# Antibody changes at the loops of a fungal barrel domain

A leucine on a surface loop, with small alanine and glycine residues for neighbours, is the landmark of this binding site. It belongs to the target, an RlpA-like protein double-psi beta-barrel domain-containing protein from Agaricomycetes. The binder is an antibody Fv with chains VH and VL. All structures and binding effects here are inferred by computation, not observed in experiments.

Target sequence: MHLLTTLISLSFAYGMTSASLVGDATFFNPALGACGQVNGDNDLIVALSLDQFGTGSNCGRSIVANFQGASVVATVVDKCVGCASSDIDLSPAAFSQLASTDLGRIHGVSWDFI

Starting design: VH: QVQLQESGPGLVKPSETLSLTCTVSGFSVTSADNHWVRQAPGKGLEWLGVILPDGYPLYNTPFTSRLTISVDTSKNQFSLKLSSVTAADTAVYYCARTTRSGDAHWGQGTLVTVSS VL: EIVLTQSPDFQSVTPKEKVTITCRASQSVISVLHWYQQKPDQSPKLLIKHATELVSGIPSRFSGSGSGTDFTLTINSLEAEDAATYYCQQSYRLPLTFGQGTKLEIK

The predicted pose of the binder on its target:
Amino acid sequence: MHLLTTLISLSFAYGMTSASLVGDATFFNPALGACGQVNGDNDLIVALSLDQFGTGSNCGRSIVANFQGASVVATVVDKCVGCASSDIDLSPAAFSQLASTDLGRIHGVSWDFI
Amino acid sequence: QVQLQESGPGLVKPSETLSLTCTVSGFSVTSADNHWVRQAPGKGLEWLGVILPDGYPLYNTPFTSRLTISVDTSKNQFSLKLSSVTAADTAVYYCARTTRSGDAHWGQGTLVTVSS
Amino acid sequence: EIVLTQSPDFQSVTPKEKVTITCRASQSVISVLHWYQQKPDQSPKLLIKHATELVSGIPSRFSGSGSGTDFTLTINSLEAEDAATYYCQQSYRLPLTFGQGTKLEIK
């Protein structure tokens, strides 16, 4: 089911398509981020690990994240120093599209750039 | 009570490096965004750059080749280095701390003169 | 870069009168716009945060309004101690930018 996301990407986007990444998702309260703009809790945004953030080349790109049949599209605005390579740190609004914020951290979230 | 205090030489020779340190008390230097701002005599305020809580610096475009902002968490300080200075860099230099809630705290400022 | 344009540049005002200073942004900053007071040889002092929020310890004669691109600082009954230069400042998008300043003098 989530492996079909890679096939769909190959059909329409040949630049940055890859197999989905799998990791944990958490949430944070946004402010001024490493991409140089301010965001709030209600924006659909994500902070990426140091590995995925790089030198800021992914600033402004979108990801799609999937968890147990739910999905969200979020814009890269920040880096997450405490994230493992495939973990993502979402705004509360983006996280709540996947699961209750009461969970704090969810495991097995698949995601990819779009 | 939050206090920020700039320190460093008040006179710098042309072509040398201007170096300033801001000492933060009352809060951890990693608890907010930390900025450098300057004001040339009789002029308005010019933002130089910021260092984010995680140590990531962001610079105003004209300064990207000359400016370094860094943090020393063990001393609760953050610093500015501006290389290759000219008379145009003469200004009062302020450090400032800002939070997500919109609060801001400024140092008293230190005049740096670039002169032979 | 978001340019902030203040009006007027200079105003000479009688004590107890109402003062209005405007700030126009070249693009929307939503409400992430702040007002500062600066007296000679002093650092800037934050008066209003996020367009409308009065900072703790600032006299209630100061107020702010607006959103998007058009913002106003109001001093409802000017005191002699309010003679200063006033700046708007946005922190929505880097680089942080300041208005050119409005100098208020007491007649």

Numbering is sequential along each chain and follows no antibody scheme. At the start, VH gathers around target Leu32 and Ala34 and reaches Ala31, Lys79 and Val81. VL also touches target Leu32 and lies along Gly36, Gln37 and Val38. Each round makes a change to the working design, the best so far, and is judged against it.

## VH around target Leu32 and Ala34

What does VH V50I do to the binder's predicted affinity for the target?

It lowers it sharply, so the starting design stays. VH Val50, in CDR-H2, only grazes target Leu32, and with isoleucine the complex cannot be modelled with confidence. Isoleucine is just one carbon larger, which suggests little spare room here, either at the interface or within the antibody.

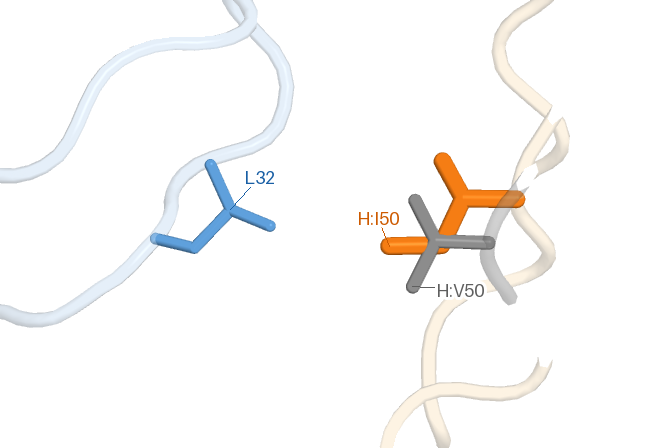
VH V50I beside target Leu32, with the old side chain in gray, the new one in orange and the target in blue. In every panel, a dashed line is a polar contact in that particular model; the text goes by what most predictions agree on, which may be fewer bonds.

Is VH Y56I harmful or helpful to the complex?

Very harmful, the prediction says, and tyrosine is kept. VH Tyr56, also in CDR-H2, rests against target Ala34 and Lys79, whereas the variant has no reliable placement. A broad ring can cover both an alanine methyl group and the hydrocarbon stem of a lysine, which the shorter, branched isoleucine may be unable to do.

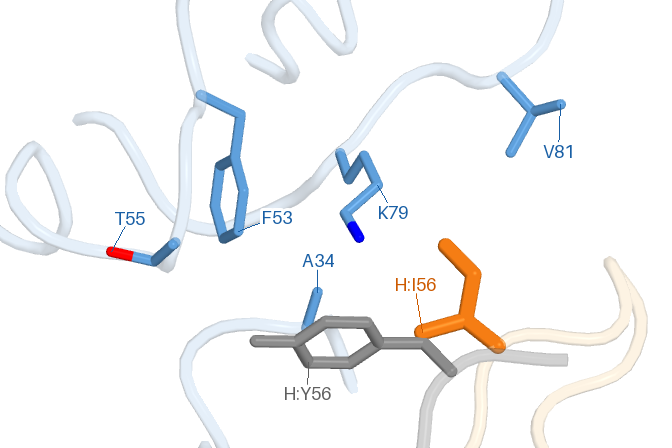
VH Y56I with target Ala34, Phe53, Thr55, Lys79 and Val81.

Does VH D33H tend to improve or spoil binding?

It is predicted to spoil it badly and is dropped. VH Asp33, in CDR-H1, sits against target Leu32. Aspartate is an unlikely partner for leucine, yet histidine leaves the binding arrangement uncertain. The ring may be too bulky, or the acid may help to organize the antibody's own loops.

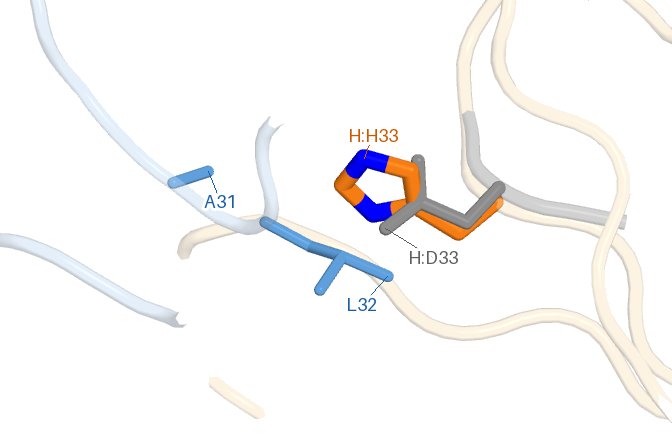
VH D33H with target Ala31 and Leu32.

## VL CDR-L3 at target Val38

Would VL Y92A make the binder better?

Probably not; it is computed to be far worse, so tyrosine remains. VL Tyr92 forms a backbone-to-backbone hydrogen bond with target Val38, and the alanine variant yields no trustworthy complex. Alanine has the same backbone groups, so that bond alone cannot explain the loss. The large side chain perhaps helps to hold the loop in position.

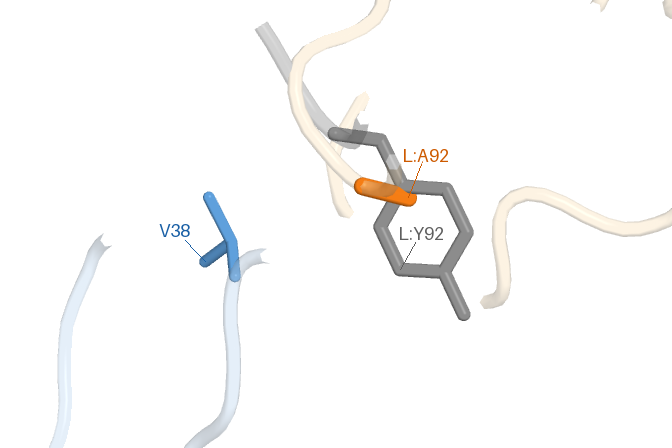
VL Y92A with target Val38.

## VH CDR-H2 at target Val81 and Ala34

In what direction, if any, would VH D54E move binding?

Steeply downward in the prediction, and the change is rejected. VH Asp54 lies against target Val81, while the glutamate variant cannot be placed with any certainty. The charge is the same, so the likely problem is the added length or the loss of aspartate's ability to support a tight turn.

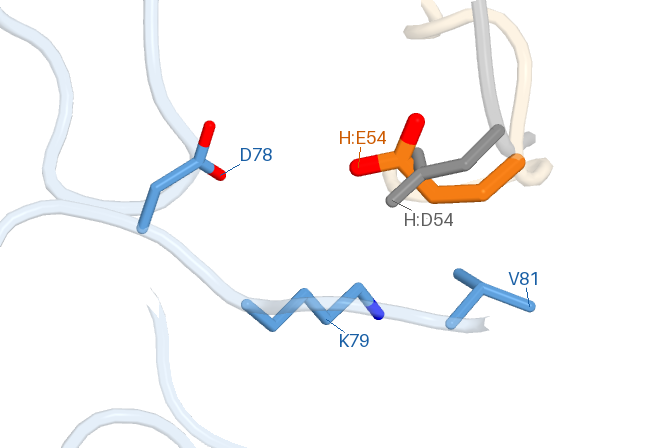
VH D54E with target Asp78, Lys79 and Val81.

Would the VH L58P variant be a stronger or a weaker candidate?

Much weaker, as modelled, so the starting design is still the working design. VH Leu58 touches target Ala34, and no dependable complex emerges with proline. Proline removes a backbone NH and restricts the chain's shape, so it may distort this end of CDR-H2.

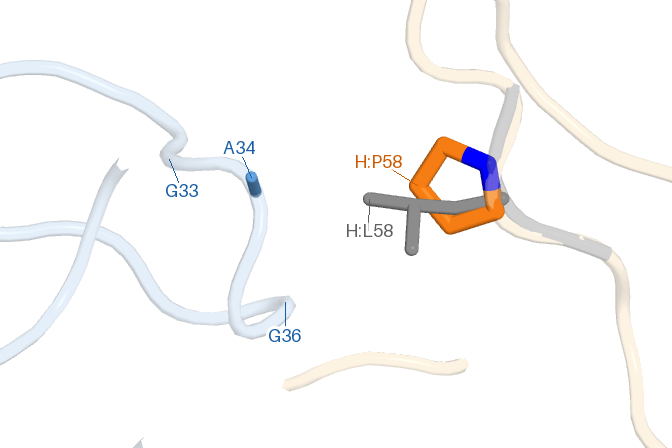
VH L58P, laid onto the earlier design's pose, with target Gly33, Ala34 and Gly36.

## VL CDR-L3 along target Gly36 to Val38

What does VL L94V do to affinity?

It raises the predicted affinity greatly, and the variant becomes the working design. VL Leu94 presses on target Leu32 and Gly36 and shares a backbone hydrogen bond with Gly36. Valine keeps the bond and the packing at Gly36 but no longer reaches Leu32. Elsewhere, VH Tyr56 gains contact with target Phe53, while VH Leu52 and Leu58 lose theirs with target Ala34. A more compact side chain may let the whole Fv settle more comfortably, even though some contacts disappear.

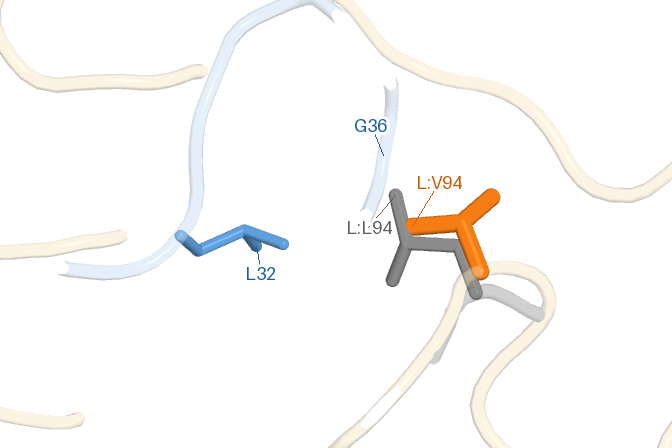
VL L94V with target Leu32 and Gly36.

Is VL R93K harmful or helpful to the complex?

Neither; it is computed to be roughly neutral, and arginine stays. VL Arg93 donates a hydrogen bond to target Gln37, whereas lysine merely brushes Gly36 and Gln37. The bond seems to add little, as is common when water can satisfy the same polar groups.

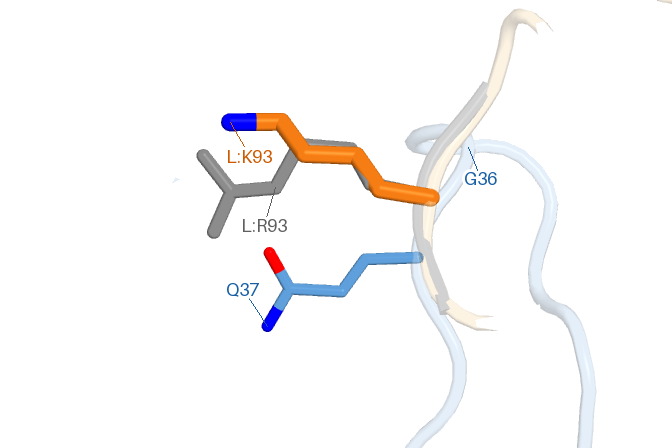
VL R93K with target Gly36 and Gln37.

Does VL S91L tend to improve or spoil binding?

It is predicted to improve it, and it joins VL L94V in the working design. Serine and leucine alike make only glancing contact with target Val38, and VH Tyr56 loses its contact with target Phe53. These contacts do not explain the gain. Leucine might fill space among the antibody's loops and steady them, but that is conjecture.

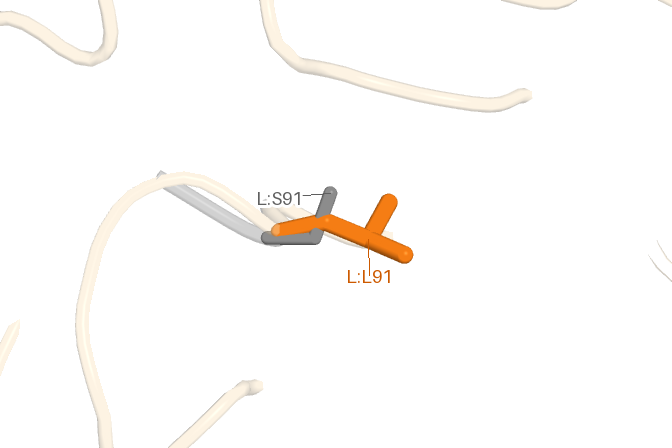
VL S91L, with no target residue close enough to be drawn.

Would VL R93K make the binder better now that VL Leu91 is present?

Probably not; predicted binding again looks unchanged, and the change is left out. The hydrogen bond to target Gln37 once more gives way to a light touch on Gly36 and Gln37. VH Tyr56 regains target Phe53 without evident benefit, which suggests that this contact is a poor guide to a design's quality.

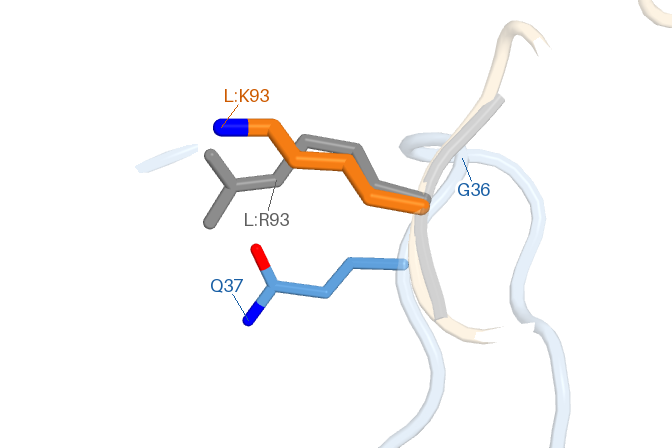
VL R93K in the design carrying VL S91L/L94V, with target Gly36 and Gln37.

In what direction, if any, would VL Y92V move binding?

Far downward, by computation, so tyrosine is retained. In the working design, VL Tyr92 now lies against target Gln37 and Val38 and hydrogen-bonds to Gln37, in addition to its backbone bond with Val38. Valine preserves only the backbone bond. Together with the alanine result, this implies that the position needs a side chain broad enough to cover the neighbouring surface.

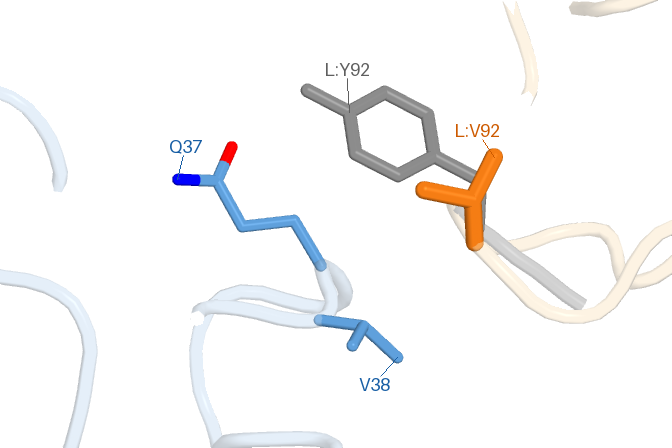
VL Y92V with target Gln37 and Val38.

Would the VL Y92F variant be a stronger or a weaker candidate?

Neither; it seems equivalent in the prediction, and the working design stands. Phenylalanine keeps the backbone bond with target Val38 and still leans on Gln37, but gives up the hydrogen bond to Gln37 and the packing against Val38. VH Tyr56 also picks up target Phe53. Since phenylalanine serves where alanine and valine do not, the aromatic ring appears to matter much more than the hydroxyl.

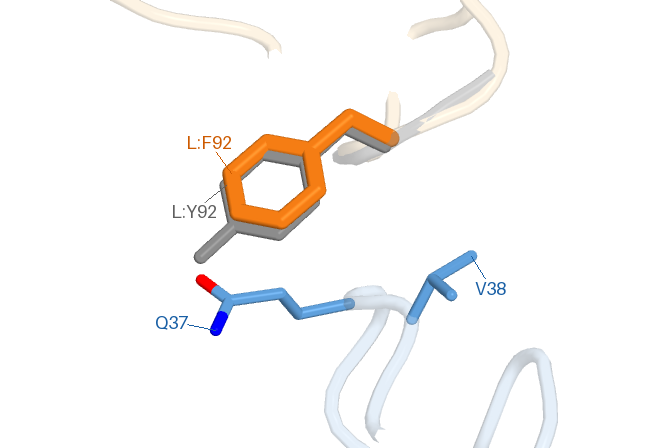
VL Y92F with target Gln37 and Val38.

What does VL V94K do to affinity?

It lowers the expected affinity severely, so valine stays. Lysine retains the backbone bond and packing with target Gly36, but VL Tyr92 stops leaning on target Gln37. Meanwhile, VH Leu58 meets target Leu32 and Ala34, and VH Tyr56 meets target Phe53. A long, charged side chain may be costly beside this nonpolar patch and may shift how the Fv sits. Both leucine and lysine rank well below valine, which points to a preference for compactness.

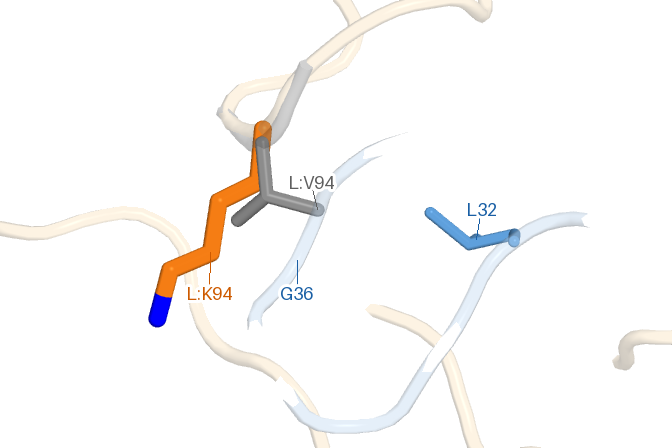
VL V94K with target Leu32 and Gly36.

## VL CDR-L1 at the edge of the site

Is VL I30R harmful or helpful to the complex?

Helpful, according to the prediction, and it is carried forward with VL S91L/L94V. VL Ile30 has no consistent contact with the target, whereas arginine forms a salt bridge with target Asp43. Its length and positive charge probably account for the gain, letting it pair with an acid that isoleucine cannot engage.

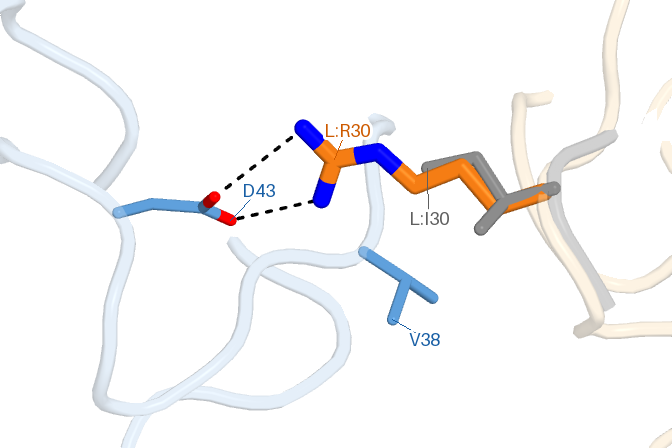
VL I30R with target Val38 and Asp43.

## VH CDR-H3 at target Pro30, Ala31 and Asp41

Does VH R100K tend to improve or spoil binding?

It seems to do neither in the model, and arginine is kept. In the working design, VH Arg100 rests on target Ala31, hydrogen-bonds to the backbone of Pro30 and forms a salt bridge with Asp41. Lysine, also long and positive, reproduces these interactions, which fits the even result.

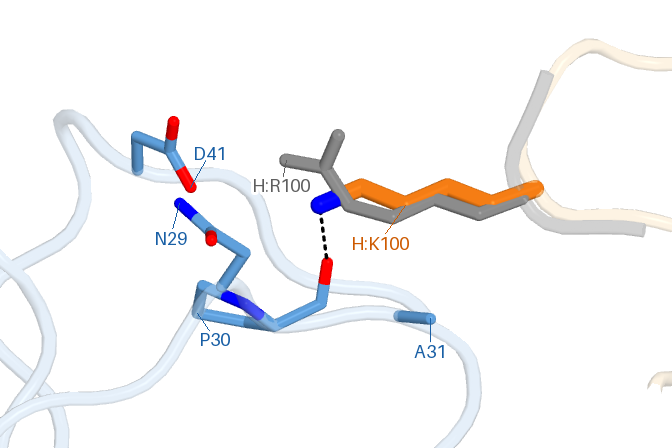
VH R100K with target Asn29, Pro30, Ala31 and Asp41.

Would VH R100P make the binder better?

Probably not; computed binding is about the same, and the change is not adopted. Proline stays against target Ala31 but loses the hydrogen bond to Pro30 and the salt bridge with Asp41. Those polar interactions may bring little net benefit, or a stiffer loop may offset their loss. Contact with target Ala31 is what arginine, lysine and proline have in common.

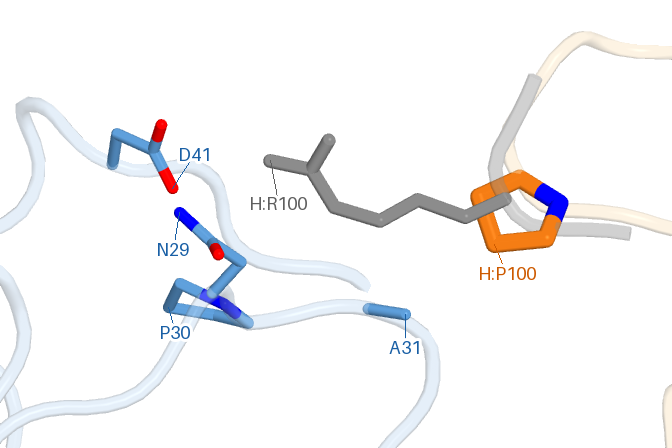
VH R100P with target Asn29, Pro30, Ala31 and Asp41.

## The whole interface

The best design overall carries VL I30R/S91L/L94V, with VH unchanged. It is predicted to bind far better than the starting design, and its interface is modelled with confidence.

Final design: VH: QVQLQESGPGLVKPSETLSLTCTVSGFSVTSADNHWVRQAPGKGLEWLGVILPDGYPLYNTPFTSRLTISVDTSKNQFSLKLSSVTAADTAVYYCARTTRSGDAHWGQGTLVTVSS VL: EIVLTQSPDFQSVTPKEKVTITCRASQSVRSVLHWYQQKPDQSPKLLIKHATELVSGIPSRFSGSGSGTDFTLTINSLEAEDAATYYCQQLYRVPLTFGQGTKLEIK

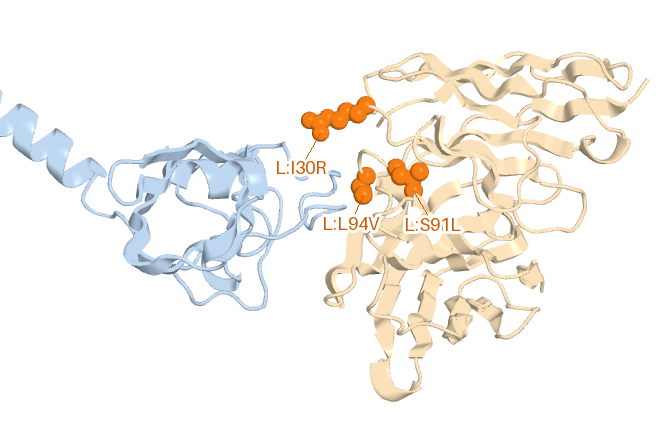
The final complex, with the target in pale blue, the binder in pale orange and the side chains of VL I30R/S91L/L94V as orange spheres.

The predictions favor a binder whose CDR-L3 backbone pairs with target Gly36 and Val38, supported by an aromatic ring at VL 92 and a compact valine at VL 94. They also favor leucine over serine at VL 91, for reasons the contacts leave open, and an arginine at VL 30 that reaches target Asp43. There is more freedom at VL 93, which accepts arginine or lysine, and at VH 100, which accepts proline as well.

Elsewhere in VH, they favor keeping Asp33 and Val50 beside target Leu32, Tyr56 across target Ala34 and Lys79, and leucine over proline at position 58. The short VH Asp54 fits against target Val81 and, in the final design, forms a salt bridge with target Lys79. Each of these preferences rests on a single alternative, tried in the starting design.

The changes to avoid, by the same predictions, are extra bulk at VH 33, 50 or 54, proline at VH 58, loss of the ring at VH 56 or VL 92, and a longer or charged side chain at VL 94.